# Nanobody recognition of a VapC family toxin

The target was a type II toxin-antitoxin system VapC family toxin from an Alphaproteobacteria bacterium.

Target sequence: MKILFDSHALFWFLYGDRRFSKRARAVIEADETISVASAVSVWEFANKFRLGKWPEANHIANFFLETMAEQGMEVLPISAPHAQRAGLIEGAHRDPFDRMLAAQSQIEQMPLVTADPAFKAFGIRTIW

Starting nanobody, numbered sequentially along the chain rather than by an antibody scheme: EVQLLESGGGLVQPGGSLRLSCAASGRTSDIIAMAWFRQAPGKERELVSEIGRRGRANYADSVKGRFTISRDNSKNTLYLQMNSLKPEDTAVYYCNALIREDDRTKVYWGQGTLVTVSS

Backbone model:
Amino acid sequence: MKILFDSHALFWFLYGDRRFSKRARAVIEADETISVASAVSVWEFANKFRLGKWPEANHIANFFLETMAEQGMEVLPISAPHAQRAGLIEGAHRDPFDRMLAAQSQIEQMPLVTADPAFKAFGIRTIW
Amino acid sequence: EVQLLESGGGLVQPGGSLRLSCAASGRTSDIIAMAWFRQAPGKERELVSEIGRRGRANYADSVKGRFTISRDNSKNTLYLQMNSLKPEDTAVYYCNALIREDDRTKVYWGQGTLVTVSS
């Protein structure tokens, strides 16, 4: 089973943050589970770090691919179908990073690891 | 509270060397990564080099082969050996540390140390 991380869940998982769900960690650590990180998450880390909105993201923003390789995580690129769906999803109050993750979760049929209940409005499976 | 204190900056001629140090003090329970950034006048701050707790290091292309980052985890001290310095290396150099405190992750910045490369 492939699962997709939202950006904050990915950050909390990688850095051992207590906010990361123990239940989600058990799912991730199952032998049959393949963890997937989106290219949109490195965009979010880098953008928010650059703007001073997420100063804790300096390491993951600058060493994303190396970190993914160390963790054995797959990196999902952004495709034109992903971008089209993300742009067209109804819900004007969603930020563009969340919209992309929801679109990728829908199209790739991967549950999203997220603590944010707002993702339920997209009709996707969530893990927490 | 954590403090980062840089030292080792100064005036040096082109081709010269300097060694910067950054000592972390205070409640430094878990330093995930440390880095050197620099900011030249009128420019944005840029990453120079970063090193993780296991010693894996990355470098900006402009400094590869000339600069070496290292850290001494027993002293919570970060170093930057800068060789073959060029006028374009002139900047304020800042130490940065990503530290896990309890269940939160925080970034700390030093006050900076000036490096001037001029003939």

All structures and binding outcomes described here came from computational prediction, and none was measured.

## The CDR3 and CDR1 loops

The first variant combined R100->Q and T105->V in the binder's CDR3, and was predicted to bind worse than the starting sequence. The mutations removed a positive charge and exchanged a hydroxyl for a methyl group. Neither sequence could be placed reliably on the target, so no contacts explained the difference. The starting design remained the parent sequence.

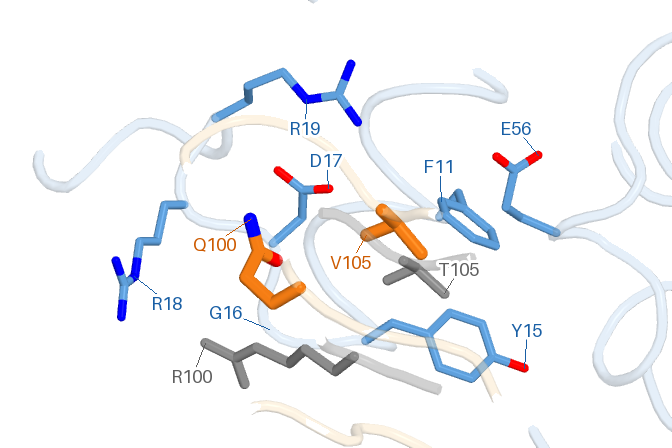
R100->Q and T105->V near target Y15, D17, R18, R19 and E56, with old side chains in gray, new ones in orange and target residues in blue. Only one of the repeated predictions is pictured each time, with dashes for its possible hydrogen bonds; the text goes by what most predictions agree on, which may be fewer bonds.

Next came I32->L in CDR1, together with R104->E and K106->L in CDR3. The calculation disfavored this variant as well. It made CDR3 considerably less positive, but the binding mode was still unresolved and the result could not be traced to any interaction. The mutations were dropped.

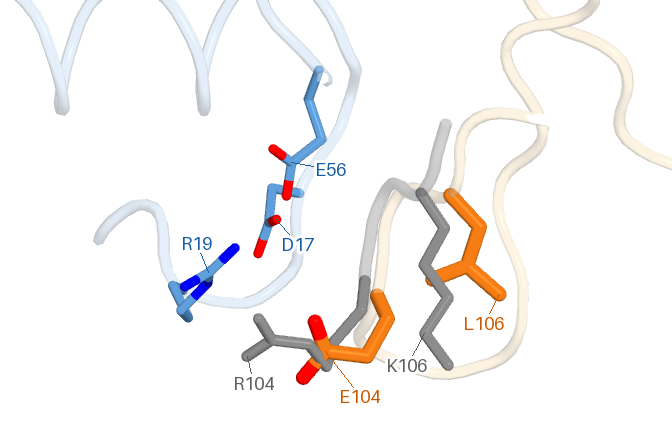
R104->E and K106->L, shown with target D17, R19 and E56.

## CDR2 and the target's helices

A variant carrying I32->L in CDR1 with G52->M and R56->F in CDR2 was predicted to bind far better, and it settled into a well-defined position on the target. Binder M52 lay against target Y15, supplying a flexible, nonpolar side chain where glycine had offered none. Binder F56 rested on E66, T67 and E70 of a target helix, while L32 only grazed target Y15 and D17.

Even acidic residues have methylene groups on which a ring can lie, so added nonpolar contact at both CDR2 positions was a plausible source of the gain. The three mutations arrived together, however, and none could be credited alone. This variant became the parent sequence.

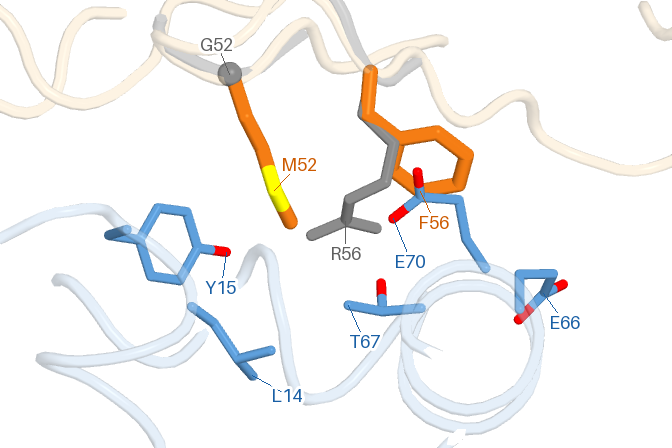
G52->M and R56->F with target L14, Y15, E66, T67 and E70, the old binder being superimposed on the new pose.

The single mutation F56->Y was predicted to be tolerated, with essentially no change. Phenylalanine had covered target E66, T67 and E70, whereas tyrosine lay along E70 and Q71. The site apparently accepted either ring, with no net benefit from the hydroxyl. The parent sequence kept F56.

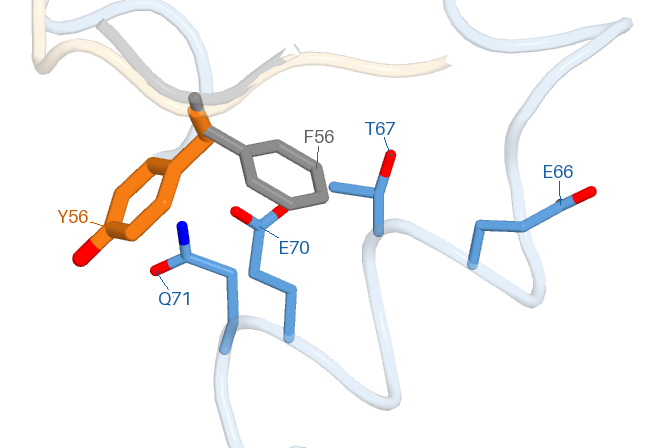
F56->Y beside target E66, T67, E70 and Q71.

E50->W, also in CDR2, was predicted to be severely damaging. In the parent sequence, binder E50 formed hydrogen bonds with target Y15 and H59 and fitted against both rings and that of F63. With tryptophan, the complex could no longer be modelled with confidence. An aromatic neighborhood might seem to invite another ring, but tryptophan is much larger and cannot accept hydrogen bonds as a carboxylate does. Lost bonding and crowding probably both mattered, and E50 was retained.

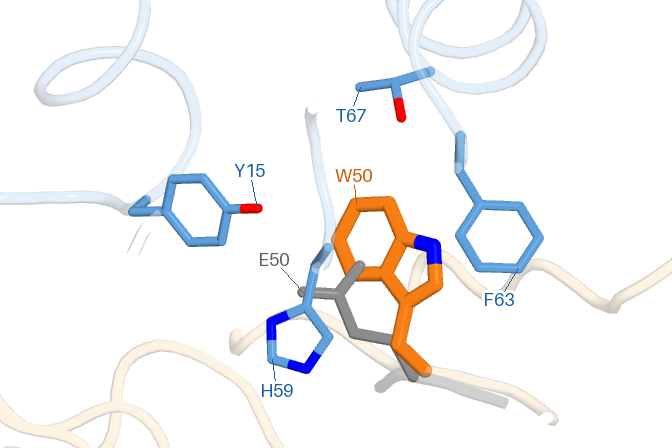
E50->W among target Y15, H59, F63 and T67.

The calculation strongly disfavored the pairing of R53->Q in CDR2 with N96->W at the base of CDR3. Binder R53 had donated a hydrogen bond to the backbone of target G16, and binder N96 had been hydrogen bonded to target H59. The variant had no dependable binding mode. The shorter glutamine may have failed to reach the backbone, or tryptophan may have crowded the histidine, and the two possibilities could not be separated. Neither mutation was kept.

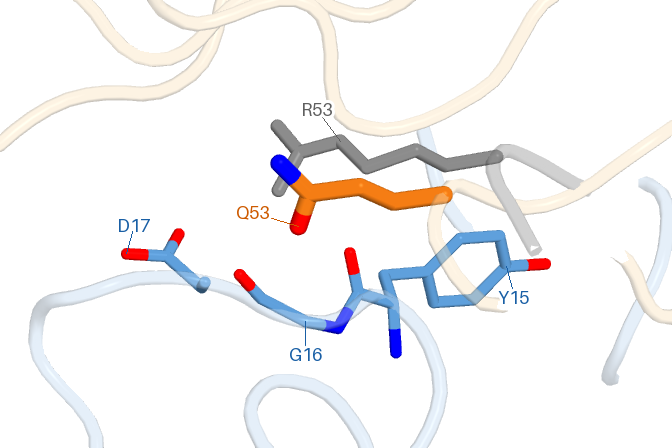
R53->Q, shown with target Y15, G16 and D17.

## CDR3 and the target's charged loop

R100->Q, made alone on the current parent sequence, was predicted to be advantageous. Binder R100 had formed a salt bridge with target D17, but this also put its positive charge close to target R18. Glutamine stayed in contact with both residues and made hydrogen bonds to D17 and to the backbone of R18. Elsewhere, binder L98 came to lie against target Y15, and binder T105 gained a hydrogen bond to D17.

A neutral amide seemed to suit a loop where opposite charges sat side by side, since it could engage one without repelling the other. Giving up the salt bridge was evidently affordable. Q100 joined the parent sequence.

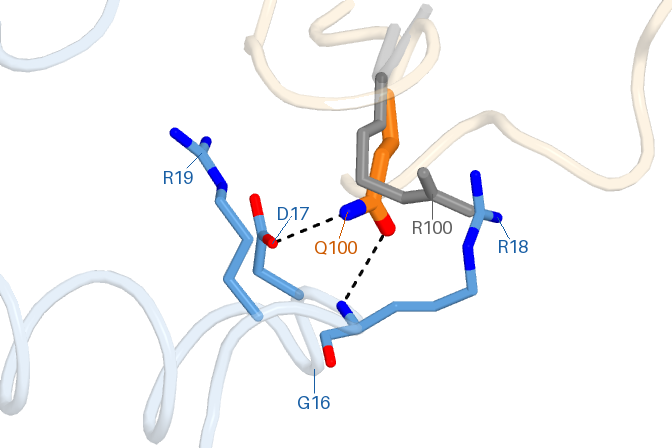
R100->Q against target G16, D17, R18 and R19.

With R104->Q and T105->V added in CDR3, the binder was predicted to bind better again. Position 104 only brushed target R19, whether as arginine or glutamine. Binder T105 had made hydrogen bonds to target D17 and R19 while resting on E56, and valine kept only the contact with E56. Binder F56 also lost touch with target E66.

These losses did not explain an improvement, although removing a positive charge near R19 may have helped. Both mutations were carried forward, with their separate contributions unknown. The parent sequence now contained the very pair that had been disfavored in the first variant, a sign that a mutation's effect can depend on the rest of the binder.

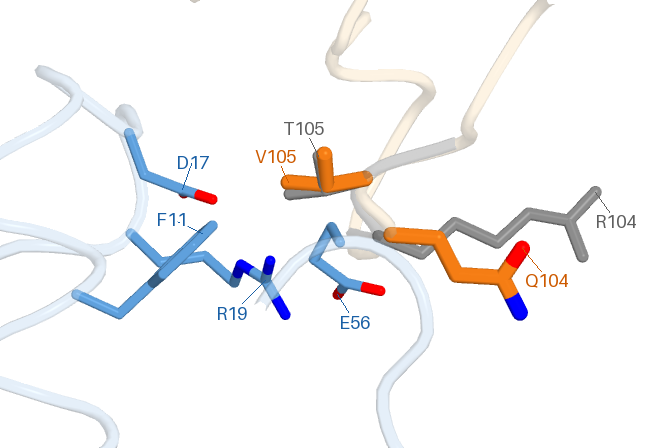
R104->Q and T105->V with target F11, D17, R19 and E56.

## The surroundings of target Y15

In CDR1, A33->Q was predicted to weaken binding greatly. The methyl group of binder A33 had sat directly against target Y15, and the glutamine variant could not be positioned with any certainty. There was probably too little room beside the ring for a longer, polar side chain. Alanine stayed.

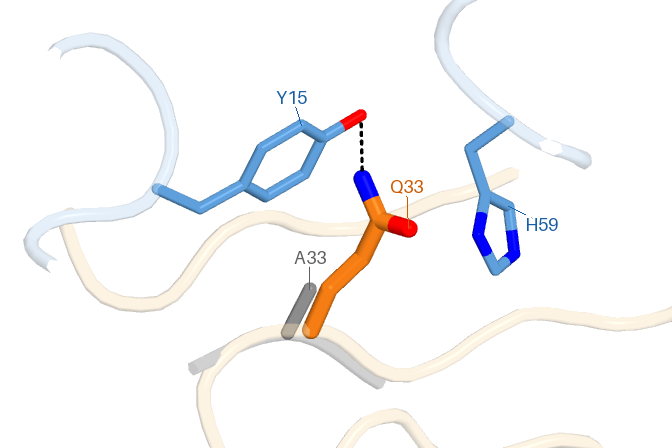
A33->Q next to target Y15 and H59.

Combining F56->I in CDR2 with L98->R in CDR3 gave a variant that the calculation heavily disfavored. Binder F56 had covered target T67 and E70, and L98 had nestled among target Y15, E56 and H59. No reliable complex emerged after the change. Arginine might in principle have paired with E56, but it also brought a long, charged group into a spot that leucine had filled with hydrocarbon. That was a possible cause, though the ring at position 56 was lost at the same time. The parent sequence was unchanged.

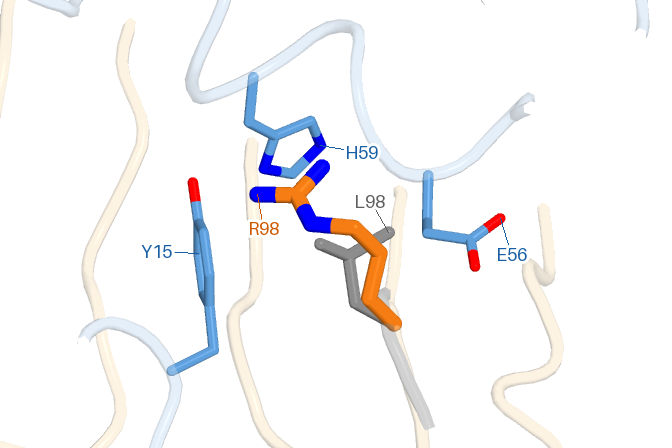
L98->R with target Y15, E56 and H59, the variant being superimposed on the earlier design's pose.

## The tip of CDR3

D103->N left predicted binding about the same. Binder D103 made a hydrogen bond to target R19 through its backbone, and asparagine preserved this while adding some contact with the arginine. Because a main-chain bond does not require a particular side chain, the negative charge appeared dispensable. With no clear gain, D103 was kept.

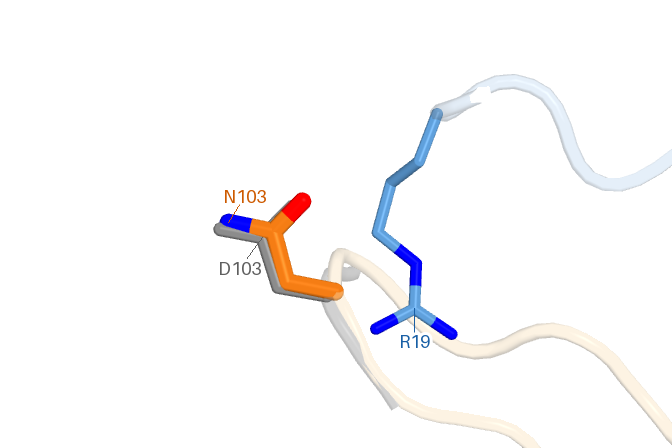
D103->N beside target R19.

At the same position, D103->W was predicted to bind worse. The backbone hydrogen bond to target R19 survived, so the contacts did not account for the decline. Tryptophan gained no new partner, and a large, exposed ring may have suited this loop less well than a small polar group. It was not adopted.

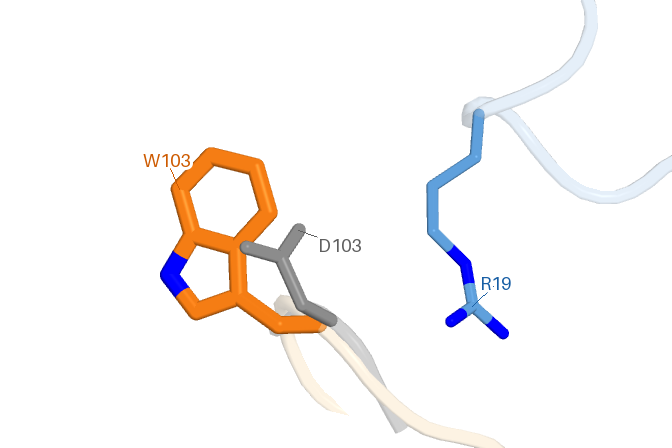
D103->W beside target R19.

## CDR2 and its neighboring loops

The pair D30->L in CDR1 and N58->R in CDR2 was disfavored by the calculation. Binder D30 had formed a salt bridge with target R18, which leucine replaced with simple contact. Binder N58 had lain against target F63 and made a hydrogen bond to T67. Arginine preserved both interactions, pressed more closely on T67 and reached target E70 to form a salt bridge. Meanwhile, binder M52 gained contact with target L14, and F56 lost contact with T67.

One salt bridge had thus been traded for another. The bridge to R18 may have been worth more, or the arginine may have disturbed F56, but the double mutation could not distinguish these explanations. Both changes were discarded.

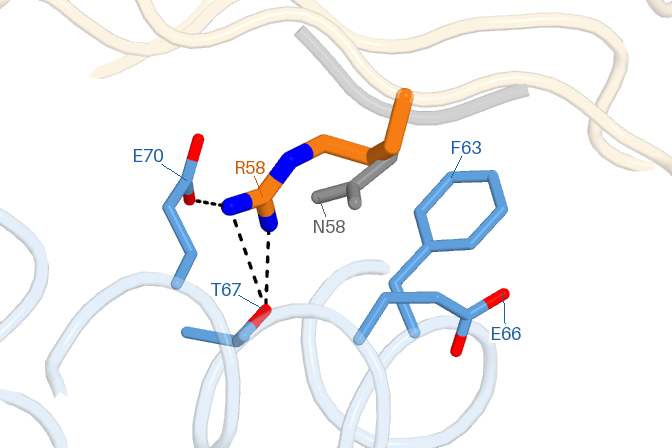
Binder N58->R with target F63, E66, T67 and E70.

F56->I was then paired with L98->N, and the variant was predicted to bind worse than the parent sequence. Isoleucine touched target E70 but no longer T67. Binder N98 stayed against target E56 and made hydrogen bonds to its backbone and to target N58, but gave up leucine's contacts with Y15 and H59. Binder A35 gained contact with H59.

The new interactions apparently did not repay the lost nonpolar contact, and the variant was set aside. The earlier variant with F56->I had fared much worse, which suggested that arginine was harder to accommodate at position 98 than asparagine. The cost of F56->I alone remained unknown.

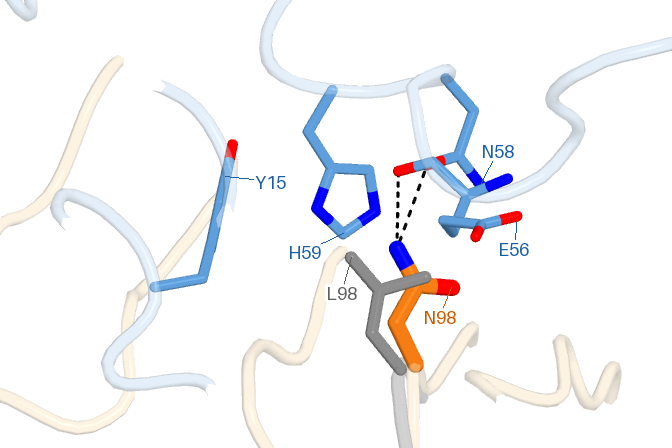
L98->N with target Y15, E56, N58 and H59.

Three mutations, M52->F and Y59->D in CDR2 and D102->N in CDR3, were together predicted to be highly damaging. Binder F52 kept methionine's contact with target Y15 and extended to L14. Binder position 59 made only glancing contact with target F63 in either form. Binder D102 had made a backbone hydrogen bond to target R18, whereas N102 scarcely reached that residue.

The lost bond, the removal of a negative charge near R18 or a more rigid side chain beside Y15 could each have contributed. These modest contact changes did not clearly explain so large a decline. None of the mutations was retained.

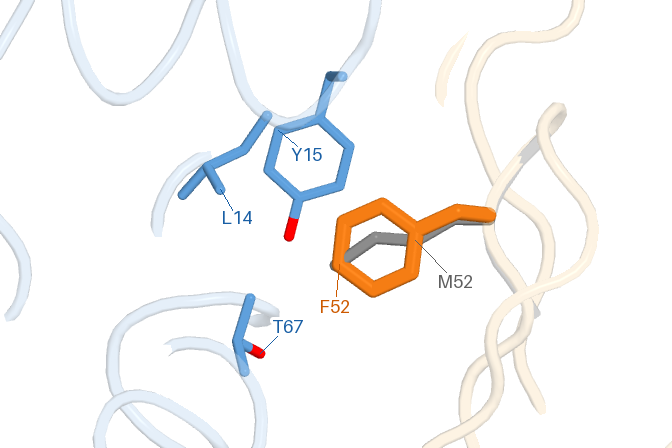
M52->F with target L14, Y15 and T67.

A variant with A33->M in CDR1, N58->Y in CDR2 and D103->Y in CDR3 was predicted to bind far worse. In the parent sequence, these positions had met target Y15, the F63 and T67 pair, and R19, respectively. After all three were enlarged, the binding mode became uncertain. The result agreed with the earlier declines for glutamine at position 33 and tryptophan at position 103, but it isolated no single cause. The parent sequence stood.

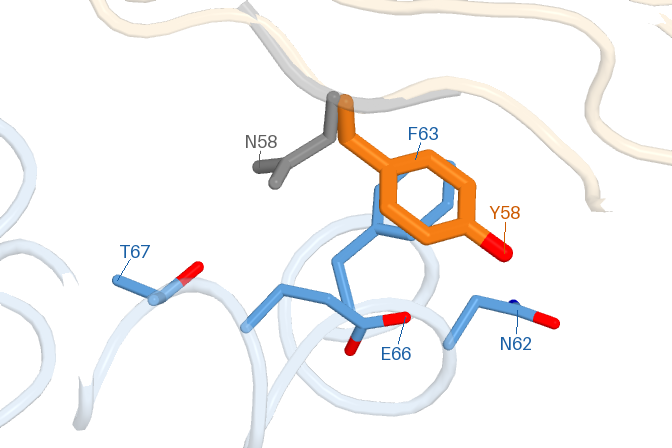
Binder N58->Y with target N62, F63, E66 and T67, the variant being superimposed on the earlier design's pose.

## The interface as a whole

The best design carried I32->L, G52->M, R56->F, R100->Q, R104->Q and T105->V. It was predicted to bind far better than the starting nanobody, through a confidently modelled interface.

Final sequence: EVQLLESGGGLVQPGGSLRLSCAASGRTSDILAMAWFRQAPGKERELVSEIMRRGFANYADSVKGRFTISRDNSKNTLYLQMNSLKPEDTAVYYCNALIQEDDQVKVYWGQGTLVTVSS

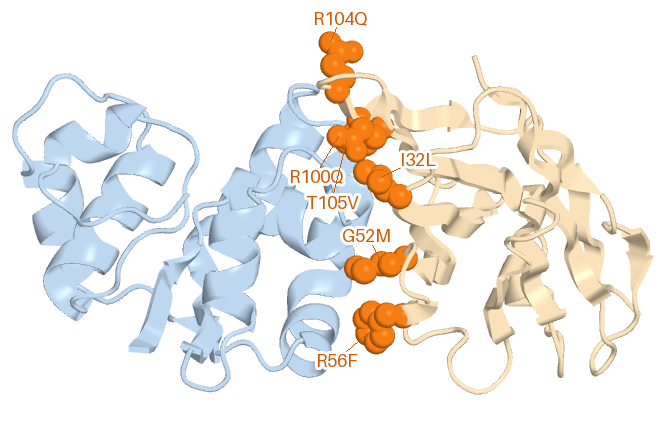
The final complex, with the target in pale blue, the binder in pale orange and side chains that differ from the start as orange spheres.

The predictions favored a close fit around target Y15, H59 and F63. Binder L32, A33, M52 and L98 provided nonpolar contact with Y15, with a small side chain preferred at position 33. Binder E50 made hydrogen bonds to Y15 and H59, and N96 made one to H59. Framework residues F37 and L47 extended the contact around H59, and V107 lay on target P55 and E56, although these three were never varied.

Along the helix bearing target T67 and E70, the predictions favored an aromatic residue at binder position 56, either phenylalanine or tyrosine, with asparagine retained at position 58. At the loop spanning target D17 to R19, they favored neutral glutamine at position 100 and, as a pair, Q104 and V105. The best design also kept the salt bridge from D30 to target R18 and the backbone hydrogen bonds of D102 and D103.

The changes to avoid, by these predictions, were larger side chains at positions 33 and 50, a bulky ring at position 103 and positive charge beside target R18. Polar or charged replacements for L98 were also suspect, though they were tested only alongside another mutation. An added hydrogen bond or salt bridge was no guarantee of better predicted binding when existing contacts were surrendered in the same variant.